Researcher: The target is a bacterial DUF4180 domain-containing protein, with this sequence: MSTERHDPDRVLHLDPAGPLVSTSDDTSDLIGDAWANARDTVAVPVARLDPRFFDLASGFAGAVAQKFVNYRIRLAVVGDVTAYESASRAFRDWVRESNRGDHVWFVADEAALAERLRG

The starting binder is an antibody Fv, numbered sequentially along each chain: VH: EVQLVESGGGLVKPGGSLRLSCAASGFTFSDYLMHWVRQTPEKRLEWVATITHNSRRTYFPDSVKGRFTISRDNAKNSLYLQMNSLRAEDTAVYYCARGFKEGGDYPTFGMAVWGQGTTVTVSS VL: DIVMTQTPLSLSVTPGQPASISCKSSQRDVAFRRKSFLNWYLQKPGQSPQLLIYYASKRFSGVPDRFSGSGSGTDFTLKISRVEAEDVGVYYCMQSAFARFTFGGGTKVEIK

This is the structural model for those sequences.
Amino acid sequence: MSTERHDPDRVLHLDPAGPLVSTSDDTSDLIGDAWANARDTVAVPVARLDPRFFDLASGFAGAVAQKFVNYRIRLAVVGDVTAYESASRAFRDWVRESNRGDHVWFVADEAALAERLRG
Amino acid sequence: EVQLVESGGGLVKPGGSLRLSCAASGFTFSDYLMHWVRQTPEKRLEWVATITHNSRRTYFPDSVKGRFTISRDNAKNSLYLQMNSLRAEDTAVYYCARGFKEGGDYPTFGMAVWGQGTTVTVSS
Amino acid sequence: DIVMTQTPLSLSVTPGQPASISCKSSQRDVAFRRKSFLNWYLQKPGQSPQLLIYYASKRFSGVPDRFSGSGSGTDFTLKISRVEAEDVGVYYCMQSAFARFTFGGGTKVEIK
């Protein structure tokens, strides 16, 4: 893997107090805003995600993640998901496998995101 | 079969306004992001505006932000560019272009379908 | 903003000979992006631009296989293996990875 400089300004950080991301159009808006501002990662606080995101059987998480992958923009879910991991083995496994890759990340907070982007 | 036809170009004085239209046919217009791109007399291509399929987002370069607005009417398969406070450097051929399909195959980023252009001349 | 620099500004090519056009971007792609959002367009005389190559190397539908694209990071190349009379026009690269689509300045290709 080649050594590359990372631009720390490449992240679009969503405000935790904003509206829920709950529709396909909401996902497209995030991707468009990242694209418009030269961002390759969107940091989405747990509080901004529709609860269906954490229920894999709903299909919502899969649809959101696939759209980000298609646009080559990373989705970073920021916040505590341990309650959801405890409630669902499938969700826990998805978090673990996602974190082994580069497309969807689950991090505890913004500091953890910044640390992961460095290295 | 897929067509984009621009209209509304013309001669206008600096500080004036002009509204361009683009009629789309042969595809489901409401599925696509749409763009305006202009070509200067020096043959430089410059992106001018983007609107999402549902009009919830619009994007502009700094050179036209605040002066241009982009809109669409999905029921009429029409795209518009409102240009205000026009300057000599806005003189160009203006193309509408079809962007990527919302919810579809995004690997074809870029603008595969272009109109034939409409000429805007801004001179004293 | 990302600046796209094309060289040469013009080419005069004997029919049947190869041509090569360079496009350099002011910013590097990152490793997790597996595809470069770099496109090539041809504008033939009197026509609007037409898409030739996307993702740096993929030919758009209907584009002859004498056109090929390559490159990654900041350096991209369009090659025409055997230039034909119909290939005359101005070639533009464009980045679409981030907003503010930016085009290269163009390379005019002519037949000697």

Where does it sit?

Modeller: On a mostly helical surface. The target offers an acidic stretch at Asp25, Asp26, Asp29 and Asp33, aromatic rings at Trp35 and Tyr71, and loops bearing Arg10 and Arg72. All the complexes and binding outcomes are computed, not measured.

Researcher: Which way, if any, does heavy-chain R56Y + light-chain F98R move binding?

Modeller: Sharply downward, in the prediction. In the parent, our best design so far, heavy-chain Arg56 in CDR-H2 forms salt bridges with target Asp25, Asp26 and Asp29, while light-chain Phe98 rests against target Arg10 and Ala38. The variant cannot be placed reliably. Tyrosine gives up the charge and the new arginine may repel target Arg10, so either could contribute.

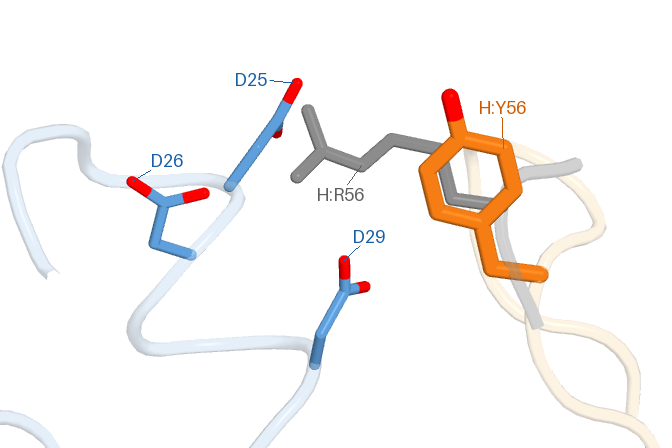
Heavy-chain R56Y is shown with the old side chain gray, the new one orange, and target Asp25, Asp26 and Asp29 blue. In every panel, a dashed line is a polar contact in that particular model; a bond that most other predictions lack is treated as absent in the text.

Researcher: What happens with heavy-chain R57S?

Modeller: Predicted binding deteriorates greatly. Heavy-chain Arg57 lies against target Asp29 and Asp33 and pairs with their charges. Serine is short and neutral, presumably supplying neither reach nor attraction, and no dependable complex emerges.

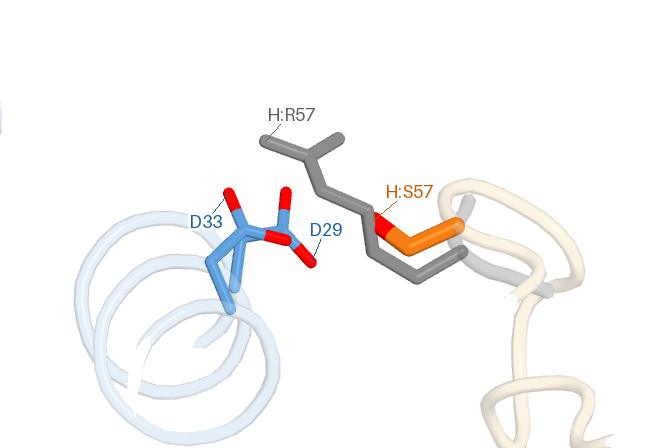
Heavy-chain R57S is shown beside target Asp29 and Asp33.

Researcher: Is heavy-chain Y59T + light-chain D29K an improvement or a regression?

Modeller: A large predicted regression. Heavy-chain Tyr59 covers target Gly32, Trp35 and Ala36 and hydrogen-bonds to Gly32 and Asp33, whereas light-chain Asp29 only grazes target Glu4. The new contacts are uncertain. Losing the ring seems the likelier cause, but the charge reversal may matter too.

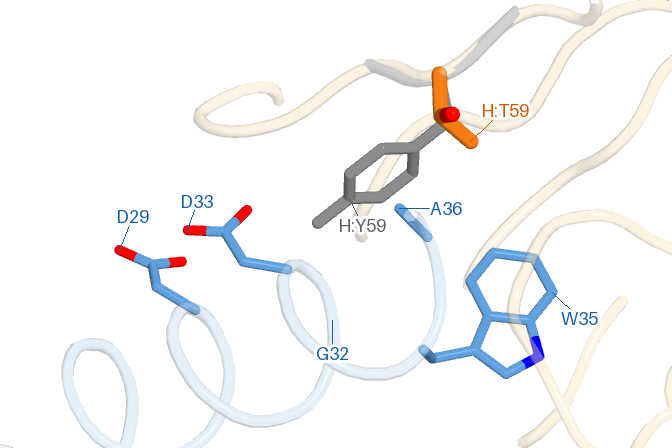
Heavy-chain Y59T is overlaid on the parent complex near target Gly32, Asp33, Trp35 and Ala36.

Researcher: Is binding lost with heavy-chain F100R + light-chain F101Y?

Modeller: Yes, modelled binding declines. Heavy-chain position 100 still meets target Tyr71, and light-chain position 101 still meets target Trp35, so the contacts don't explain it. A charge or hydroxyl may be costly to bury against those rings.

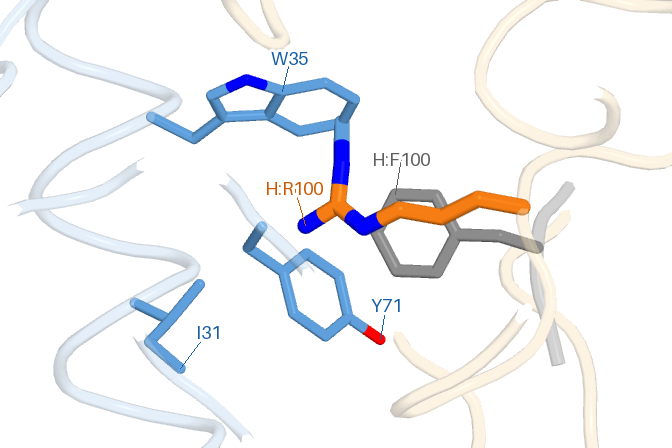
Heavy-chain F100R appears with target Ile31, Trp35 and Tyr71.

Researcher: What do you predict for heavy-chain R56Y + light-chain Q27D?

Modeller: Much weaker engagement is expected, with no trustworthy arrangement of the partners. Light-chain Gln27 only brushes target Arg10, while heavy-chain Arg56 again loses its charge beside the aspartates. Two poor designs sharing R56Y point toward that arginine, though neither isolates it.

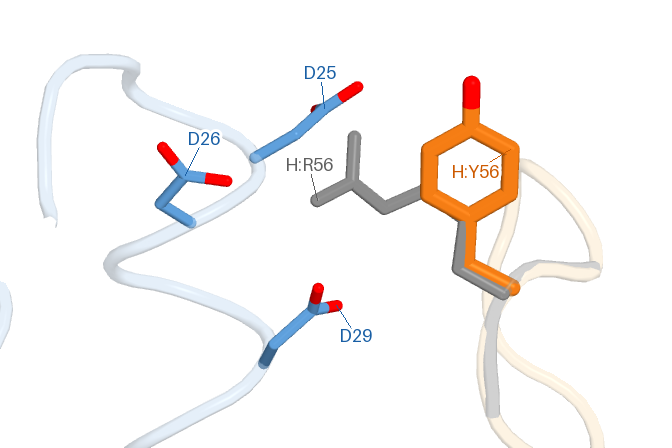
Heavy-chain R56Y is superimposed on the parent complex beside target Asp25, Asp26 and Asp29.

Researcher: Will the target be held less tightly after heavy-chain R57L + F100L?

Modeller: Yes, far less tightly, by prediction. Leucine cannot replace the salt bridges from heavy-chain Arg57 to target Asp29 and Asp33, and at position 100 it offers target Tyr71 no aromatic partner. Where either leucine would settle is unclear.

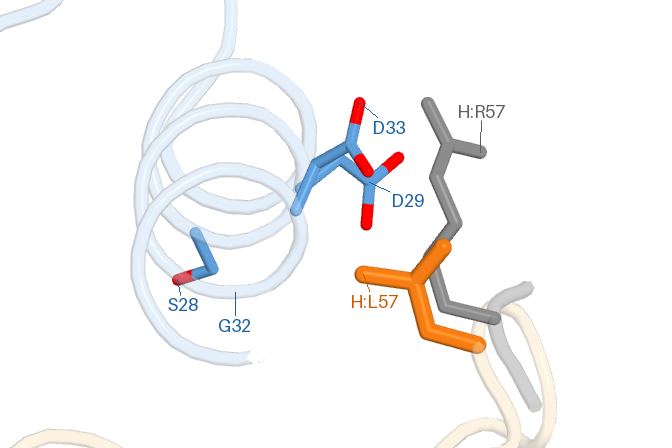
Heavy-chain R57L appears with target Ser28, Asp29, Gly32 and Asp33.

Researcher: In what direction, if any, does heavy-chain R57N take binding?

Modeller: Steeply downward in the modelling, leaving no well-defined complex. Asparagine can donate hydrogen bonds but cannot form salt bridges with target Asp29 and Asp33. Since serine and asparagine each fare badly alone, I infer that this position needs charge and length, beyond mere polarity.

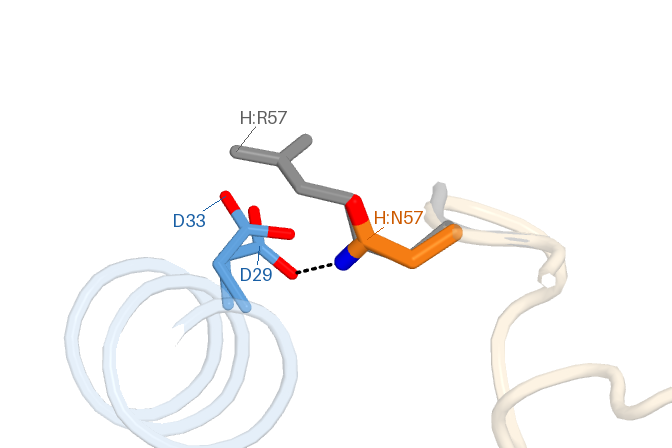
Heavy-chain R57N is drawn beside target Asp29 and Asp33.

Researcher: What happens when the binder carries heavy-chain H53N + light-chain F32W?

Modeller: Binding is predicted to deteriorate. Heavy-chain His53 hydrogen-bonds to target Asp25, whereas asparagine finds no lasting contact. Light-chain Phe32 touches target Asp40 and Arg74, and tryptophan adds Arg72 and Ile73. The lost bond may outweigh that extra packing, or the bigger ring may itself be unhelpful.

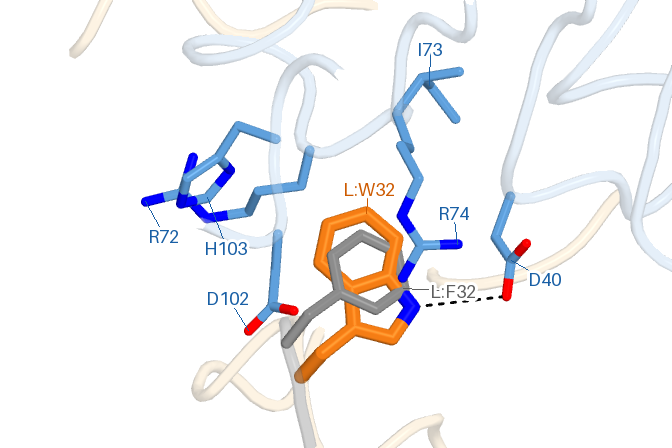
Light-chain F32W appears among target residues including Asp40, Arg72, Ile73 and Arg74.

Researcher: Is light-chain V30Q a step up or down from the parent?

Modeller: Neither; predicted binding is on par. Valine skims target Arg10 and Asp40, and the longer glutamine lies against both. Meanwhile, light-chain Phe32 trades target Asp40 for Ile73. The added contact brings no evident benefit, so the starting design remains the parent.

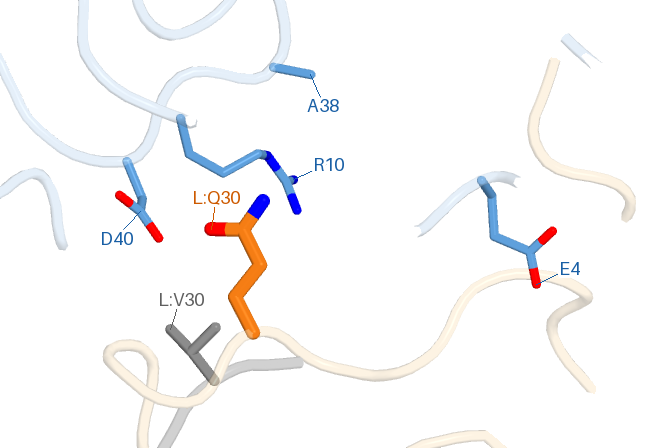
Light-chain V30Q is shown with target Glu4, Arg10, Ala38 and Asp40.

Researcher: Is binding lost with light-chain R100P?

Modeller: No, a gain is predicted. This CDR-L3 arginine hardly reaches target Ala36, and proline makes no persistent contact, so the effect looks indirect. Heavy-chain framework Trp47 now meets target Trp35, and light-chain Lys35 no longer has its charge near target Arg72, although light-chain Phe32 leaves target Asp40. Proline may hold the loop in a suitable shape. This design becomes the parent.

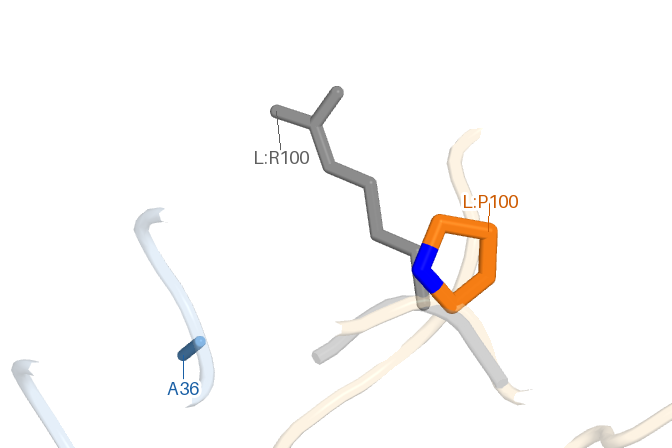
Light-chain R100P is drawn near target Ala36.

Researcher: What consequence do you expect from heavy-chain L33Y + light-chain F101I?

Modeller: Stronger predicted engagement. Heavy-chain Leu33 in CDR-H1 has no stable contact, while tyrosine just reaches target Ser28. Light-chain Ile101 sits against target Trp35 as phenylalanine does, so a ring seems unnecessary there. Either a better fit or the added reach could help, and both changes carry forward.

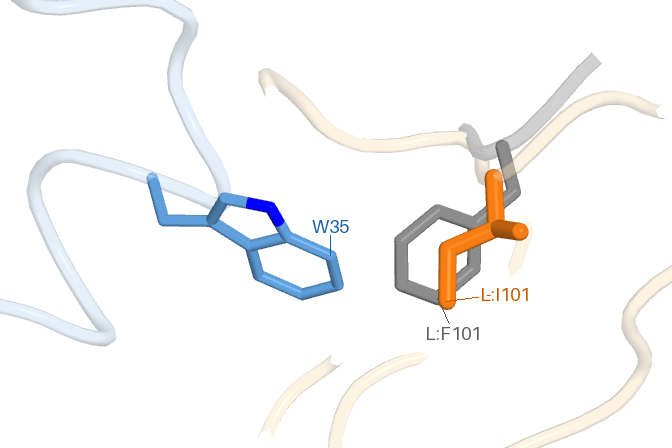
Light-chain F101I is shown against target Trp35.

Researcher: Will the target be bound less tightly after heavy-chain Y59D + light-chain A99T?

Modeller: Yes, computed binding is far weaker. Heavy-chain Tyr59 and light-chain Ala99 both nestle against target Trp35 and Ala36, and the alanine shares a backbone hydrogen bond with Trp35. The variant's geometry is unresolved. Aspartate removes a ring and brings negative charge toward an acidic helix, while branched threonine may crowd that bond.

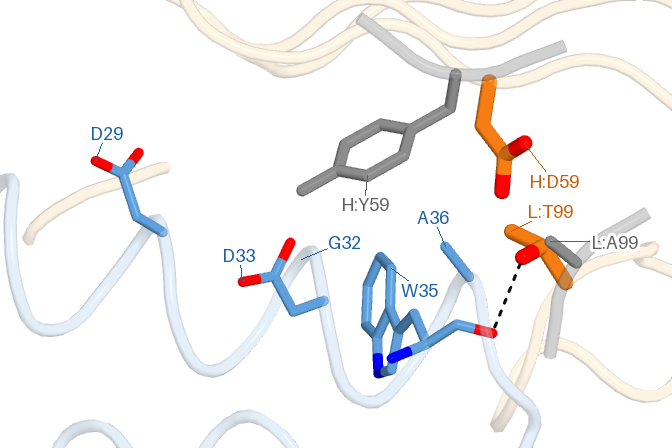
Heavy-chain Y59D + light-chain A99T appears with target Asp29, Gly32, Asp33, Trp35 and Ala36.

Researcher: Which way, if any, does heavy-chain E102Y + F109M shift binding?

Modeller: Far downward, as predicted. In CDR-H3, Glu102 forms a salt bridge with target Lys67 and a hydrogen bond with Ser28. Tyrosine instead hydrogen-bonds to target Ser24 and Asp25 and leans on Ser28. Heavy-chain Phe109 spans target Gly32, Trp35 and Tyr71, but methionine keeps only Trp35, with heavy-chain Phe100 picking up Tyr71. The lost bridge and packing plausibly outweigh the new bonds and the removal of a like charge near target Asp25.

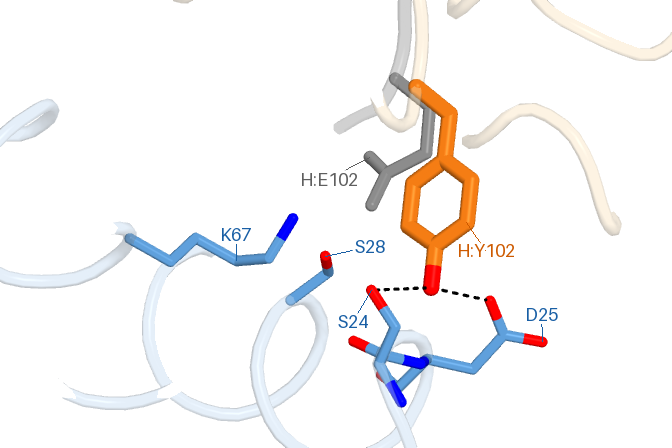
Heavy-chain E102Y is drawn with target Ser24, Asp25, Ser28 and Lys67.

Researcher: What happens with light-chain F32E + R34L?

Modeller: Binding is expected to improve. The parent's light-chain Phe32 contacts target Arg72, Ile73, Arg74 and Asp102. Glutamate holds no consistent contact, nor does either residue at position 34. Elsewhere in CDR-L1, light-chain Asp29 gains a salt bridge to target Arg10, light-chain Arg33 hydrogen-bonds to the backbone of target Tyr71, and light-chain Ser36 hydrogen-bonds to target Arg72. Heavy-chain Arg56 and Arg57 lose some packing but keep their bridges. A less positive loop may settle better beside the target's arginines, and both changes are kept.

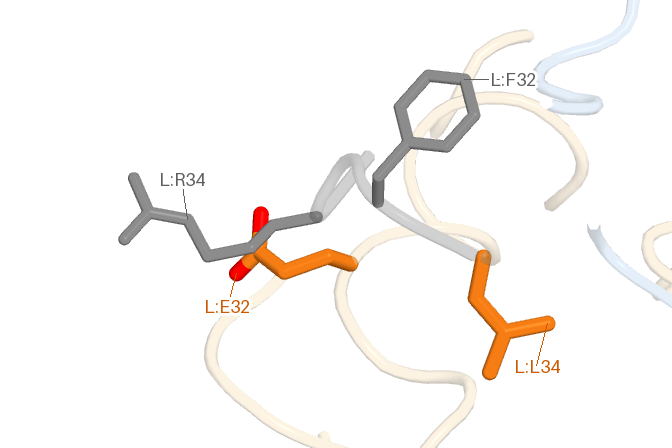
Light-chain F32E + R34L is shown with the parent overlaid on the new complex and no target residue close enough to draw.

Researcher: Which design ranks best overall?

Modeller: The one carrying heavy-chain L33Y and light-chain F32E + R34L + R100P + F101I. It has a confidently modelled interface and is predicted to bind far better than the start: VH: EVQLVESGGGLVKPGGSLRLSCAASGFTFSDYYMHWVRQTPEKRLEWVATITHNSRRTYFPDSVKGRFTISRDNAKNSLYLQMNSLRAEDTAVYYCARGFKEGGDYPTFGMAVWGQGTTVTVSS VL: DIVMTQTPLSLSVTPGQPASISCKSSQRDVAERLKSFLNWYLQKPGQSPQLLIYYASKRFSGVPDRFSGSGSGTDFTLKISRVEAEDVGVYYCMQSAFAPITFGGGTKVEIK

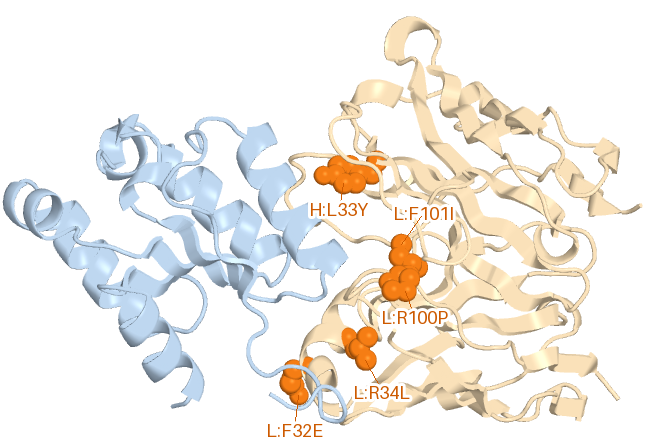
The whole final complex shows the target in pale blue, the binder in pale orange, and side chains differing from the start as orange spheres.

Researcher: What does this target want from a binder?

Modeller: The predictions favor long, positive side chains facing the target's aspartates, most clearly heavy-chain Arg57 and probably Arg56, supported by hydrogen bonds from heavy-chain His53 and Asn54. Around target Trp35 and Tyr71, they favor rings at heavy-chain 59, 100 and 109 and light-chain 98, with small Ala99 and nonpolar Ile101 on the light chain. Heavy-chain Glu102 complements target Lys67. Most of these preferences rest on paired changes.

Beside the direct contacts, they favor light-chain Pro100 and the less positive CDR-L1 carrying Glu32 and Leu34. They argue against neutralizing the CDR-H2 arginines, replacing the central rings with charged residues, or adding bulk merely to touch more of the target.